The target is a phosphopeptide-binding protein from Cyanobacteriota.

Target sequence: MMDGFGLDPIPRRQRLLPETTHLVVLNGPQKNRLFPLTQMRSLVGRNDPPHCRVDIDLNDCELSNPPMVSRRHALLQWQDGSLQIRDLGSRNGTFINEKKLDVPPNQKFSEPVALEIGSRIRLGNIQLEVINRE

Starting minibinder: NKALKEYFKAYDEFDEEQKDKIKTDEQKDVFRKFLLLGIDLEGNDEKLAKASKYMKKEYKKVFGQ

This is the structural model for those sequences.
Amino acid sequence: MMDGFGLDPIPRRQRLLPETTHLVVLNGPQKNRLFPLTQMRSLVGRNDPPHCRVDIDLNDCELSNPPMVSRRHALLQWQDGSLQIRDLGSRNGTFINEKKLDVPPNQKFSEPVALEIGSRIRLGNIQLEVINRE
Amino acid sequence: NKALKEYFKAYDEFDEEQKDKIKTDEQKDVFRKFLLLGIDLEGNDEKLAKASKYMKKEYKKVFGQ
């Protein structure tokens, strides 16, 4: 069986584990707040009682009025050993390392994008980072 | 995908229709449940059509009476 000819070591992808992975808020009134990512799927957005409940509620993290985070903004999901995020058709978009997740006109959601430790997530004006905490 | 858009149109209409009646955790959780169900059925038009009927039934149960 031929395995190719490259001899340079390929950097091993750092593994994220749900039990130690968190989002940390990088700016605004809730700077340094931690959100654990222990659930298989976490709906991210802004609670809007009485009619909306999310798993990761960024309402208190907003930098200004009116809020820029959609009620149902993004989905974080553990799949195939990786943490993935997709935009759920948000008004102001989801940005990963300042690159906007594309939601084509014929689609409701973005394609999922894998995250790593150190990935920066921006929802509206709220900046978050994926960290390992344990 | 036309079936996915129609599912979420109905979802959004139920969400707006019930917004002033939400009081319990079960009522709040039903919106998350059907959001995630629609995502799970992406690409499966037959199951999305069945899920729309199921969504109407569950909304009546959780918000009815």

However plausible they look, all structures and binding effects described here are computed predictions, not measurements.

The first mutant is K28Y/R32K, in the binder's second helix. Lys28 rests against target Arg53, while Arg32 forms a salt bridge with target Asp55 and a hydrogen bond to the backbone of target Arg41. What the pair produces is essentially unaltered predicted binding, so the starting design stays. Tyr28 lies along target Arg53, Val54 and Asp55, and Lys32 keeps the arginine's polar links, but binder Asp29 loses its salt bridge to Arg53. Gains and losses may cancel.

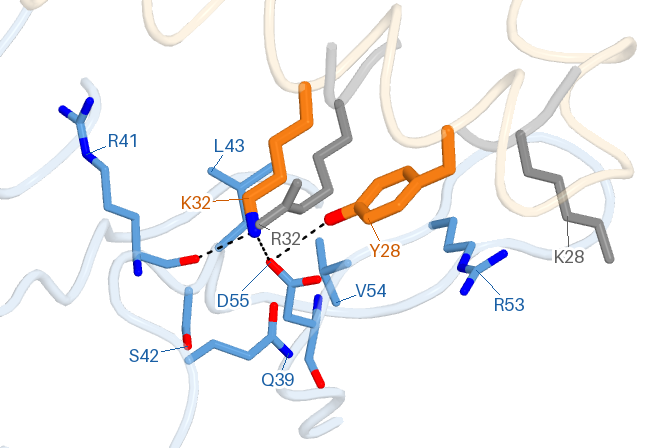
K28Y/R32K near target Arg41, Arg53 and Asp55, with old side chains gray, new ones orange and target residues blue. Dashes in these pictures mark polar contacts in a single prediction; some don't hold up in repeat predictions, and the text doesn't count them.

Y11W/E42S replaces a first-helix tyrosine that hydrogen-bonds to target Arg72 and a loop glutamate that pairs with target Arg86. Against the best design so far, predicted binding is weaker. The mutant cannot be placed reliably on the target, so contacts offer no explanation, though tryptophan does lack tyrosine's hydroxyl.

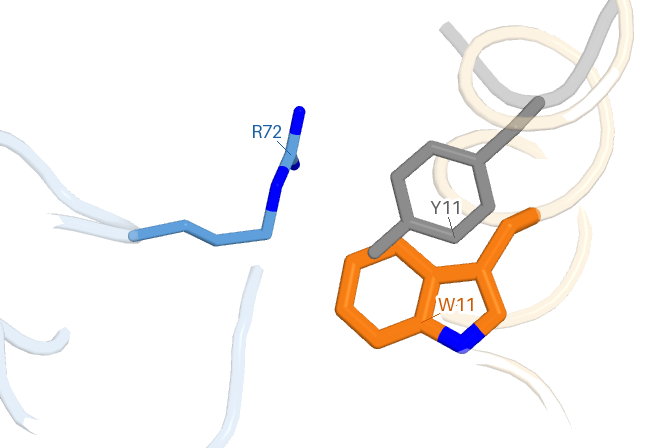
Y11W beside target Arg72.

D15W/E42I removes the acids that form salt bridges with target Arg72 and Arg86, respectively. With the binder modified this way, its computed affinity falls. No dependable pose emerges. Neither replacement can balance an arginine's charge, but their effects cannot be separated.

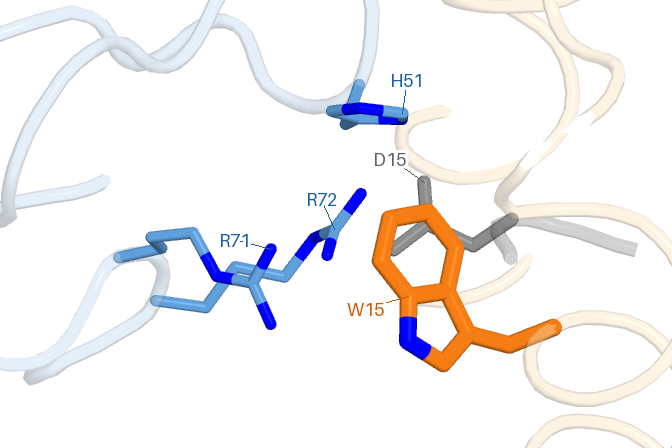
D15W near target His51, Arg71 and Arg72.

I22H/E42Y changes a loop isoleucine lying against target Pro50 and His51, along with the glutamate facing target Arg86. Introduced into the binder, these mutations lower the predicted affinity and leave the binding geometry uncertain. Every uncharged replacement of Glu42 has now accompanied a loss, but always beside another mutation that could be responsible.

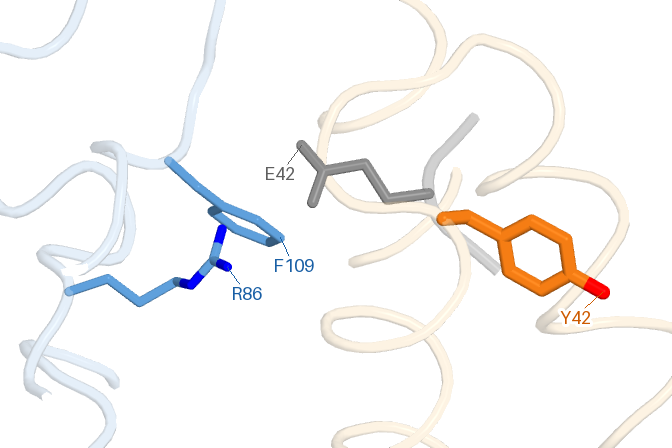
E42Y near target Arg86 and Phe109.

In K19H/F31Y, the original first-helix lysine leans on target His51, and the second-helix phenylalanine only grazes target Arg72. Carrying both mutations, the binder is expected to attach less firmly. Its placement is unresolved, so it is only a guess that histidine fits less well than the flexible lysine.

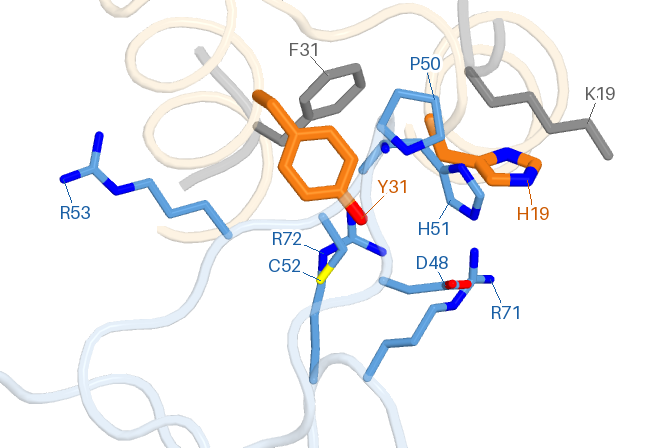
K19H/F31Y overlaid on the earlier design's pose, near target His51 and Arg72.

K5Q/E42K neutralizes a first-helix lysine that brushes target Pro105 and Asn106, and reverses the charge that pairs with target Arg86. The predicted effect is that binding gets stronger, and this becomes the best design so far. Gln5 settles against Asn106. Lys42 sits near the like-charged Arg86, but hydrogen-bonds to target Gln107, lies on target Phe109 and forms a salt bridge with target Glu111. These contacts may outweigh the repulsion, although either mutation could account for the gain.

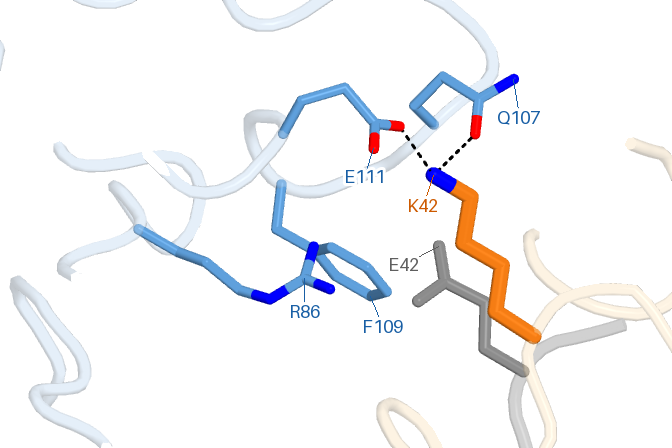
E42K among target Arg86, Gln107, Phe109 and Glu111.

With K5Q/E42K carried forward, the next mutant adds D15S/D20N. Binder Asp15 pairs with target Arg72, whereas Asp20, in the binder's loop, hardly reaches target His51. The result is much weaker predicted binding, with no trustworthy pose. Both a large and a small replacement of Asp15 have now fared poorly, which suggests that its charge matters, though neither was tested alone.

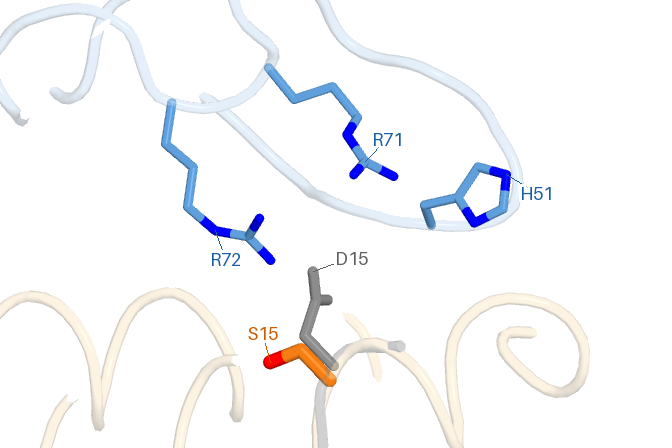
D15S overlaid on the earlier design's pose, near target His51, Arg71 and Arg72.

F8N/I39F alters both helices. Binder Phe8 covers target Lys108 and Phe109, and binder Ile39 meets target Arg86 and Phe109. Compared with the best design so far, the mutant is predicted to bind far more weakly. Its contacts cannot be assigned, but a small polar residue on one side of Phe109 and a bulky ring on another could spoil the nonpolar fit.

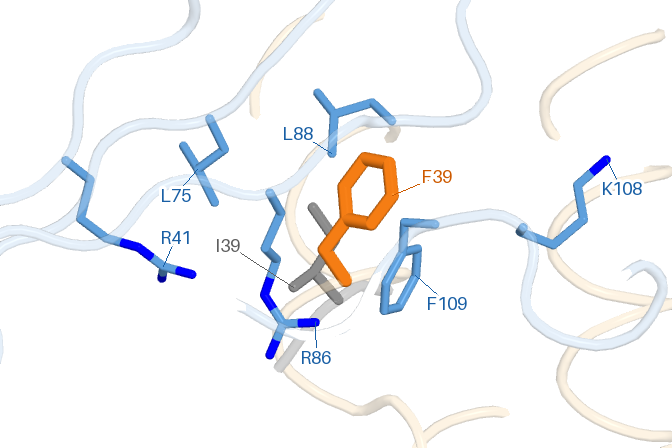
I39F overlaid on the earlier design's pose, near target Leu75, Arg86 and Phe109.

L4K/F8G changes two first-helix residues that both touch target Phe109. With these substitutions, computed affinity falls sharply, and no clear binding mode remains. Glycine removes the ring and tends to destabilize helices, while lysine brings charge to a nonpolar contact. As with F8N, lost cover for Phe109 is a plausible cause.

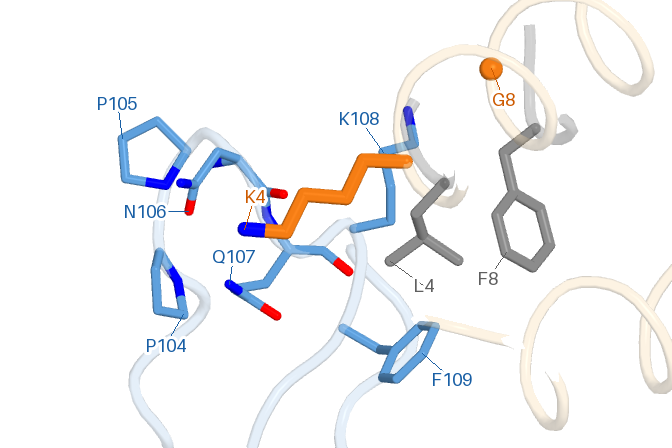
L4K/F8G overlaid on the earlier design's pose, beside target Pro104 through Phe109.

I22K/K28Y replaces the loop isoleucine, now resting on target His51, and the lysine against target Arg53. Introduced together, they give a greatly improved predicted affinity, and both are carried forward. Tyr28 lies against target Pro50, Cys52 and Arg53 and hydrogen-bonds to the Pro50 backbone. Lys22 makes little contact, but new hydrogen bonds join binder Asp15 and Lys19 to His51, and binder Lys23 to Pro50. The binder appears to fit this whole target loop better. K28Y sat differently and brought no net gain alongside R32K, so its value may depend on the accompanying mutation.

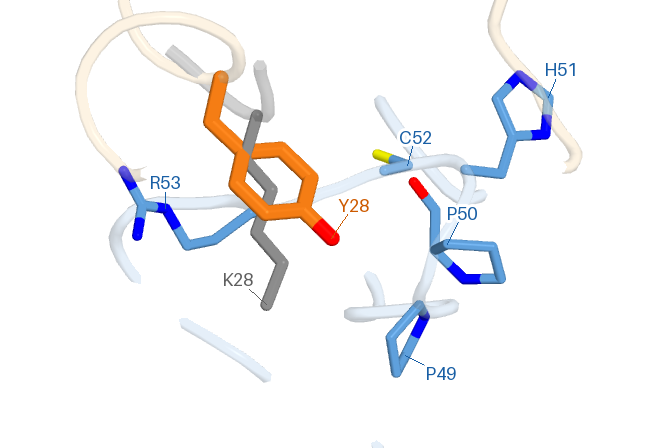
K28Y beside target Pro49 through Arg53.

L35Y/L36R changes neighbors in the second helix: Leu35 touches target Leu43, and Leu36 touches target Arg41 and Leu75. Carrying this pair, the binder is predicted to attach far less firmly. The complex is too uncertain to read, but a hydroxyl and a positive charge probably suit these target leucines poorly, especially with Arg41 nearby.

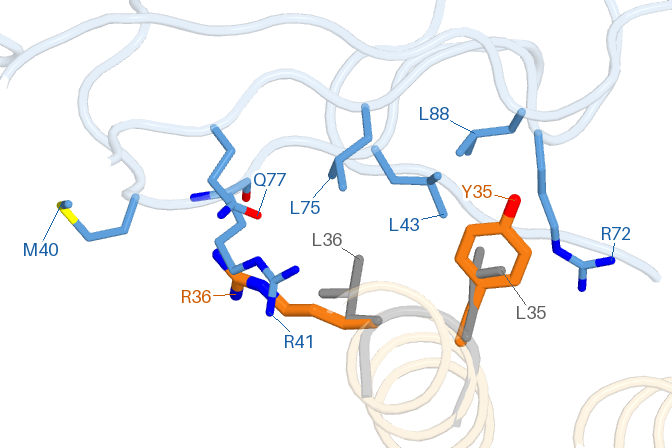
L35Y/L36R overlaid on the earlier design's pose, near target Arg41, Leu43 and Leu75.

L35F/D40Q enlarges the leucine on target Leu43 and neutralizes the second-helix aspartate paired with target Arg41. The expected effect is that binding gets weaker. Phe35 reaches target Leu43, Arg72 and Leu88, while Gln40 keeps a hydrogen bond to Arg41 without the charge pairing. Farther away, binder Asp12, Asp15 and Tyr28 lose polar links to target Lys108, His51 and Pro50, respectively. The extra packing apparently does not repay these losses.

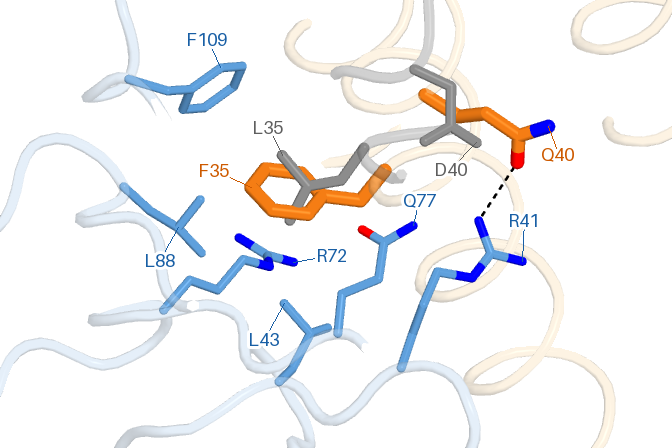
L35F/D40Q near target Arg41, Leu43, Arg72 and Leu88.

D25E/L36K lengthens a second-helix acid that holds target Arg53 by a salt bridge and a backbone hydrogen bond, and replaces the leucine on target Arg41 and Leu75. What this produces is much weaker modelled binding. Glu25 keeps only the salt bridge. Lys36 pairs with target Asp55 but leaves Leu75, and binder Tyr28 and Arg32 lose hydrogen bonds to the target backbone. Together with L36R, this suggests that position 36 is better nonpolar, even when a charged residue finds a partner.

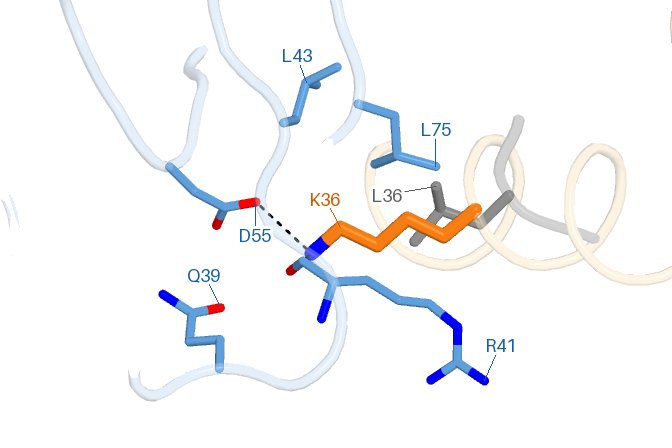
L36K near target Arg41, Asp55 and Leu75.

I39F/D40Y puts rings in place of the isoleucine nestled among target Leu75, Arg86 and Phe109 and the aspartate paired with target Arg41. Set against the best design so far, predicted binding is far weaker, and the pose is undetermined. Crowding at 39 and lost charge at 40 would each agree with the earlier mutants at those positions.

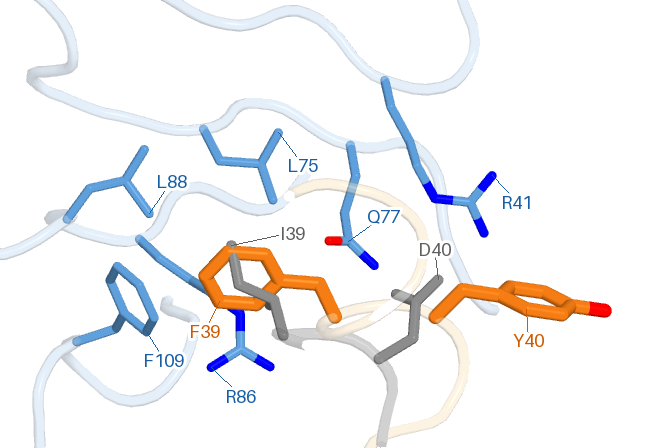
I39F/D40Y near target Arg41, Leu75, Arg86 and Phe109.

Q5E/K42E changes a glutamine that now only skims target Asn106, and the lysine that contacts target Gln107, Phe109 and Glu111. With the binder so modified, predicted affinity holds about steady, and the best design so far is retained. Glu42 regains its salt bridge with target Arg86, and Glu5 makes no lasting contact. Position 42 seems able to find a partner with either charge, a reason not to credit the earlier gain to Lys42 alone.

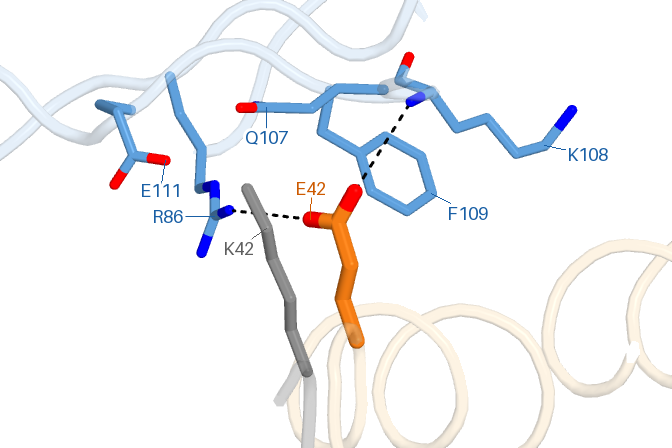
K42E near target Arg86, Gln107, Phe109 and Glu111.

Y28F/R32K removes the hydroxyl from the tyrosine that hydrogen-bonds to target Pro50, and shortens the arginine linked to target Arg41 and Asp55. These mutations give a reduced computed affinity. Lys32 keeps both links and Phe28 still lies on the target loop, but its hydrogen bond to Pro50 is gone, as are those from binder Asp15 and Lys19 to target His51. The hydroxyl may help align that loop. Alternatively, R32K may carry a cost, which could also have masked a benefit of Tyr28 in the first mutant.

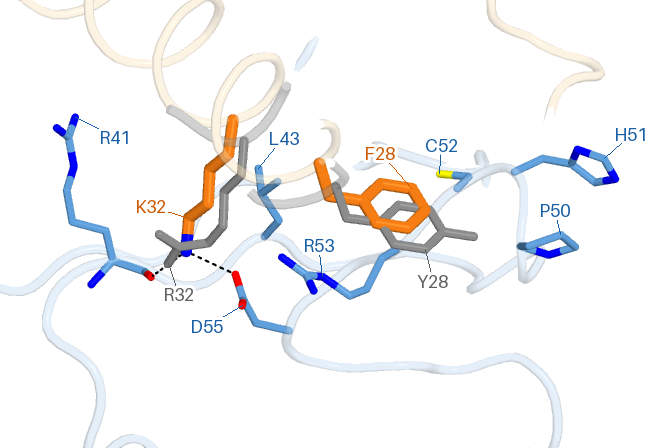
Y28F/R32K near target Arg41, Pro50, His51, Arg53 and Asp55.

L35S/I39T puts small polar residues where leucine meets target Leu43 and isoleucine meets target Leu75, Arg86 and Phe109. Carrying them, the binder is expected to hold on much less firmly. There is no reliable structure to inspect, but shorter, hydroxyl-bearing side chains would probably leave this largely nonpolar surface poorly covered.

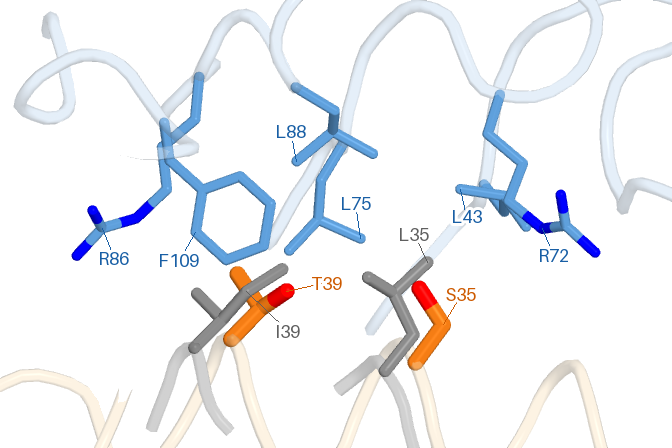
L35S/I39T near target Leu43, Leu75, Arg86 and Phe109.

The best design overall carries K5Q/I22K/K28Y/E42K. It is predicted to bind far better than the starting design, and its interface is modelled with confidence.

Final sequence: NKALQEYFKAYDEFDEEQKDKKKTDEQYDVFRKFLLLGIDLKGNDEKLAKASKYMKKEYKKVFGQ

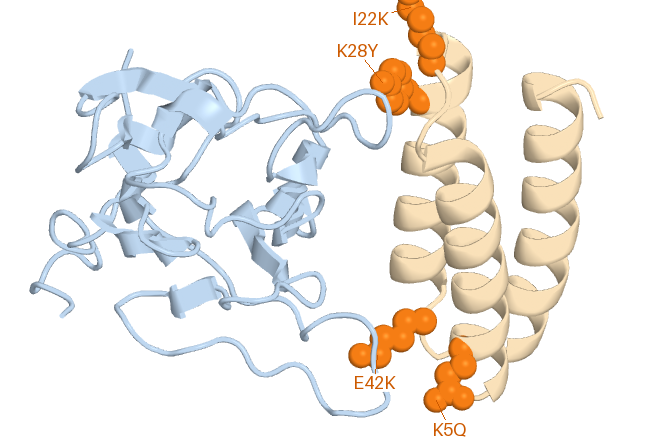
The whole final complex, with the target pale blue, the binder pale orange and the side chains that differ from the start as orange spheres.

The predictions favor a binder with closely fitted nonpolar contacts surrounded by matched charges, though paired mutations make each position's role an inference. Binder Leu4, Phe8 and Ile39 gather around target Phe109, while binder Leu35, Leu36 and Ile39 cover target Leu43 and Leu75. Medium-sized aliphatic side chains are preferred at 35, 36 and 39. Around them, binder acids at 12, 15, 25 and 40 meet target Lys108, Arg72, Arg53 and Arg41, respectively. Binder Tyr11 also hydrogen-bonds to Arg72, and binder Arg32 pairs with target Asp55.

At the target loop from Pro50 to Arg53, the favored combination is binder Tyr28, offering both a ring and a hydrogen bond, together with Lys22. Binder position 42 appears to accept lysine or glutamate. The predictions argue against removing the ring at 8, neutralizing 15 or 40, putting a positive charge at 36, or placing either aromatic or small polar side chains at 35 and 39.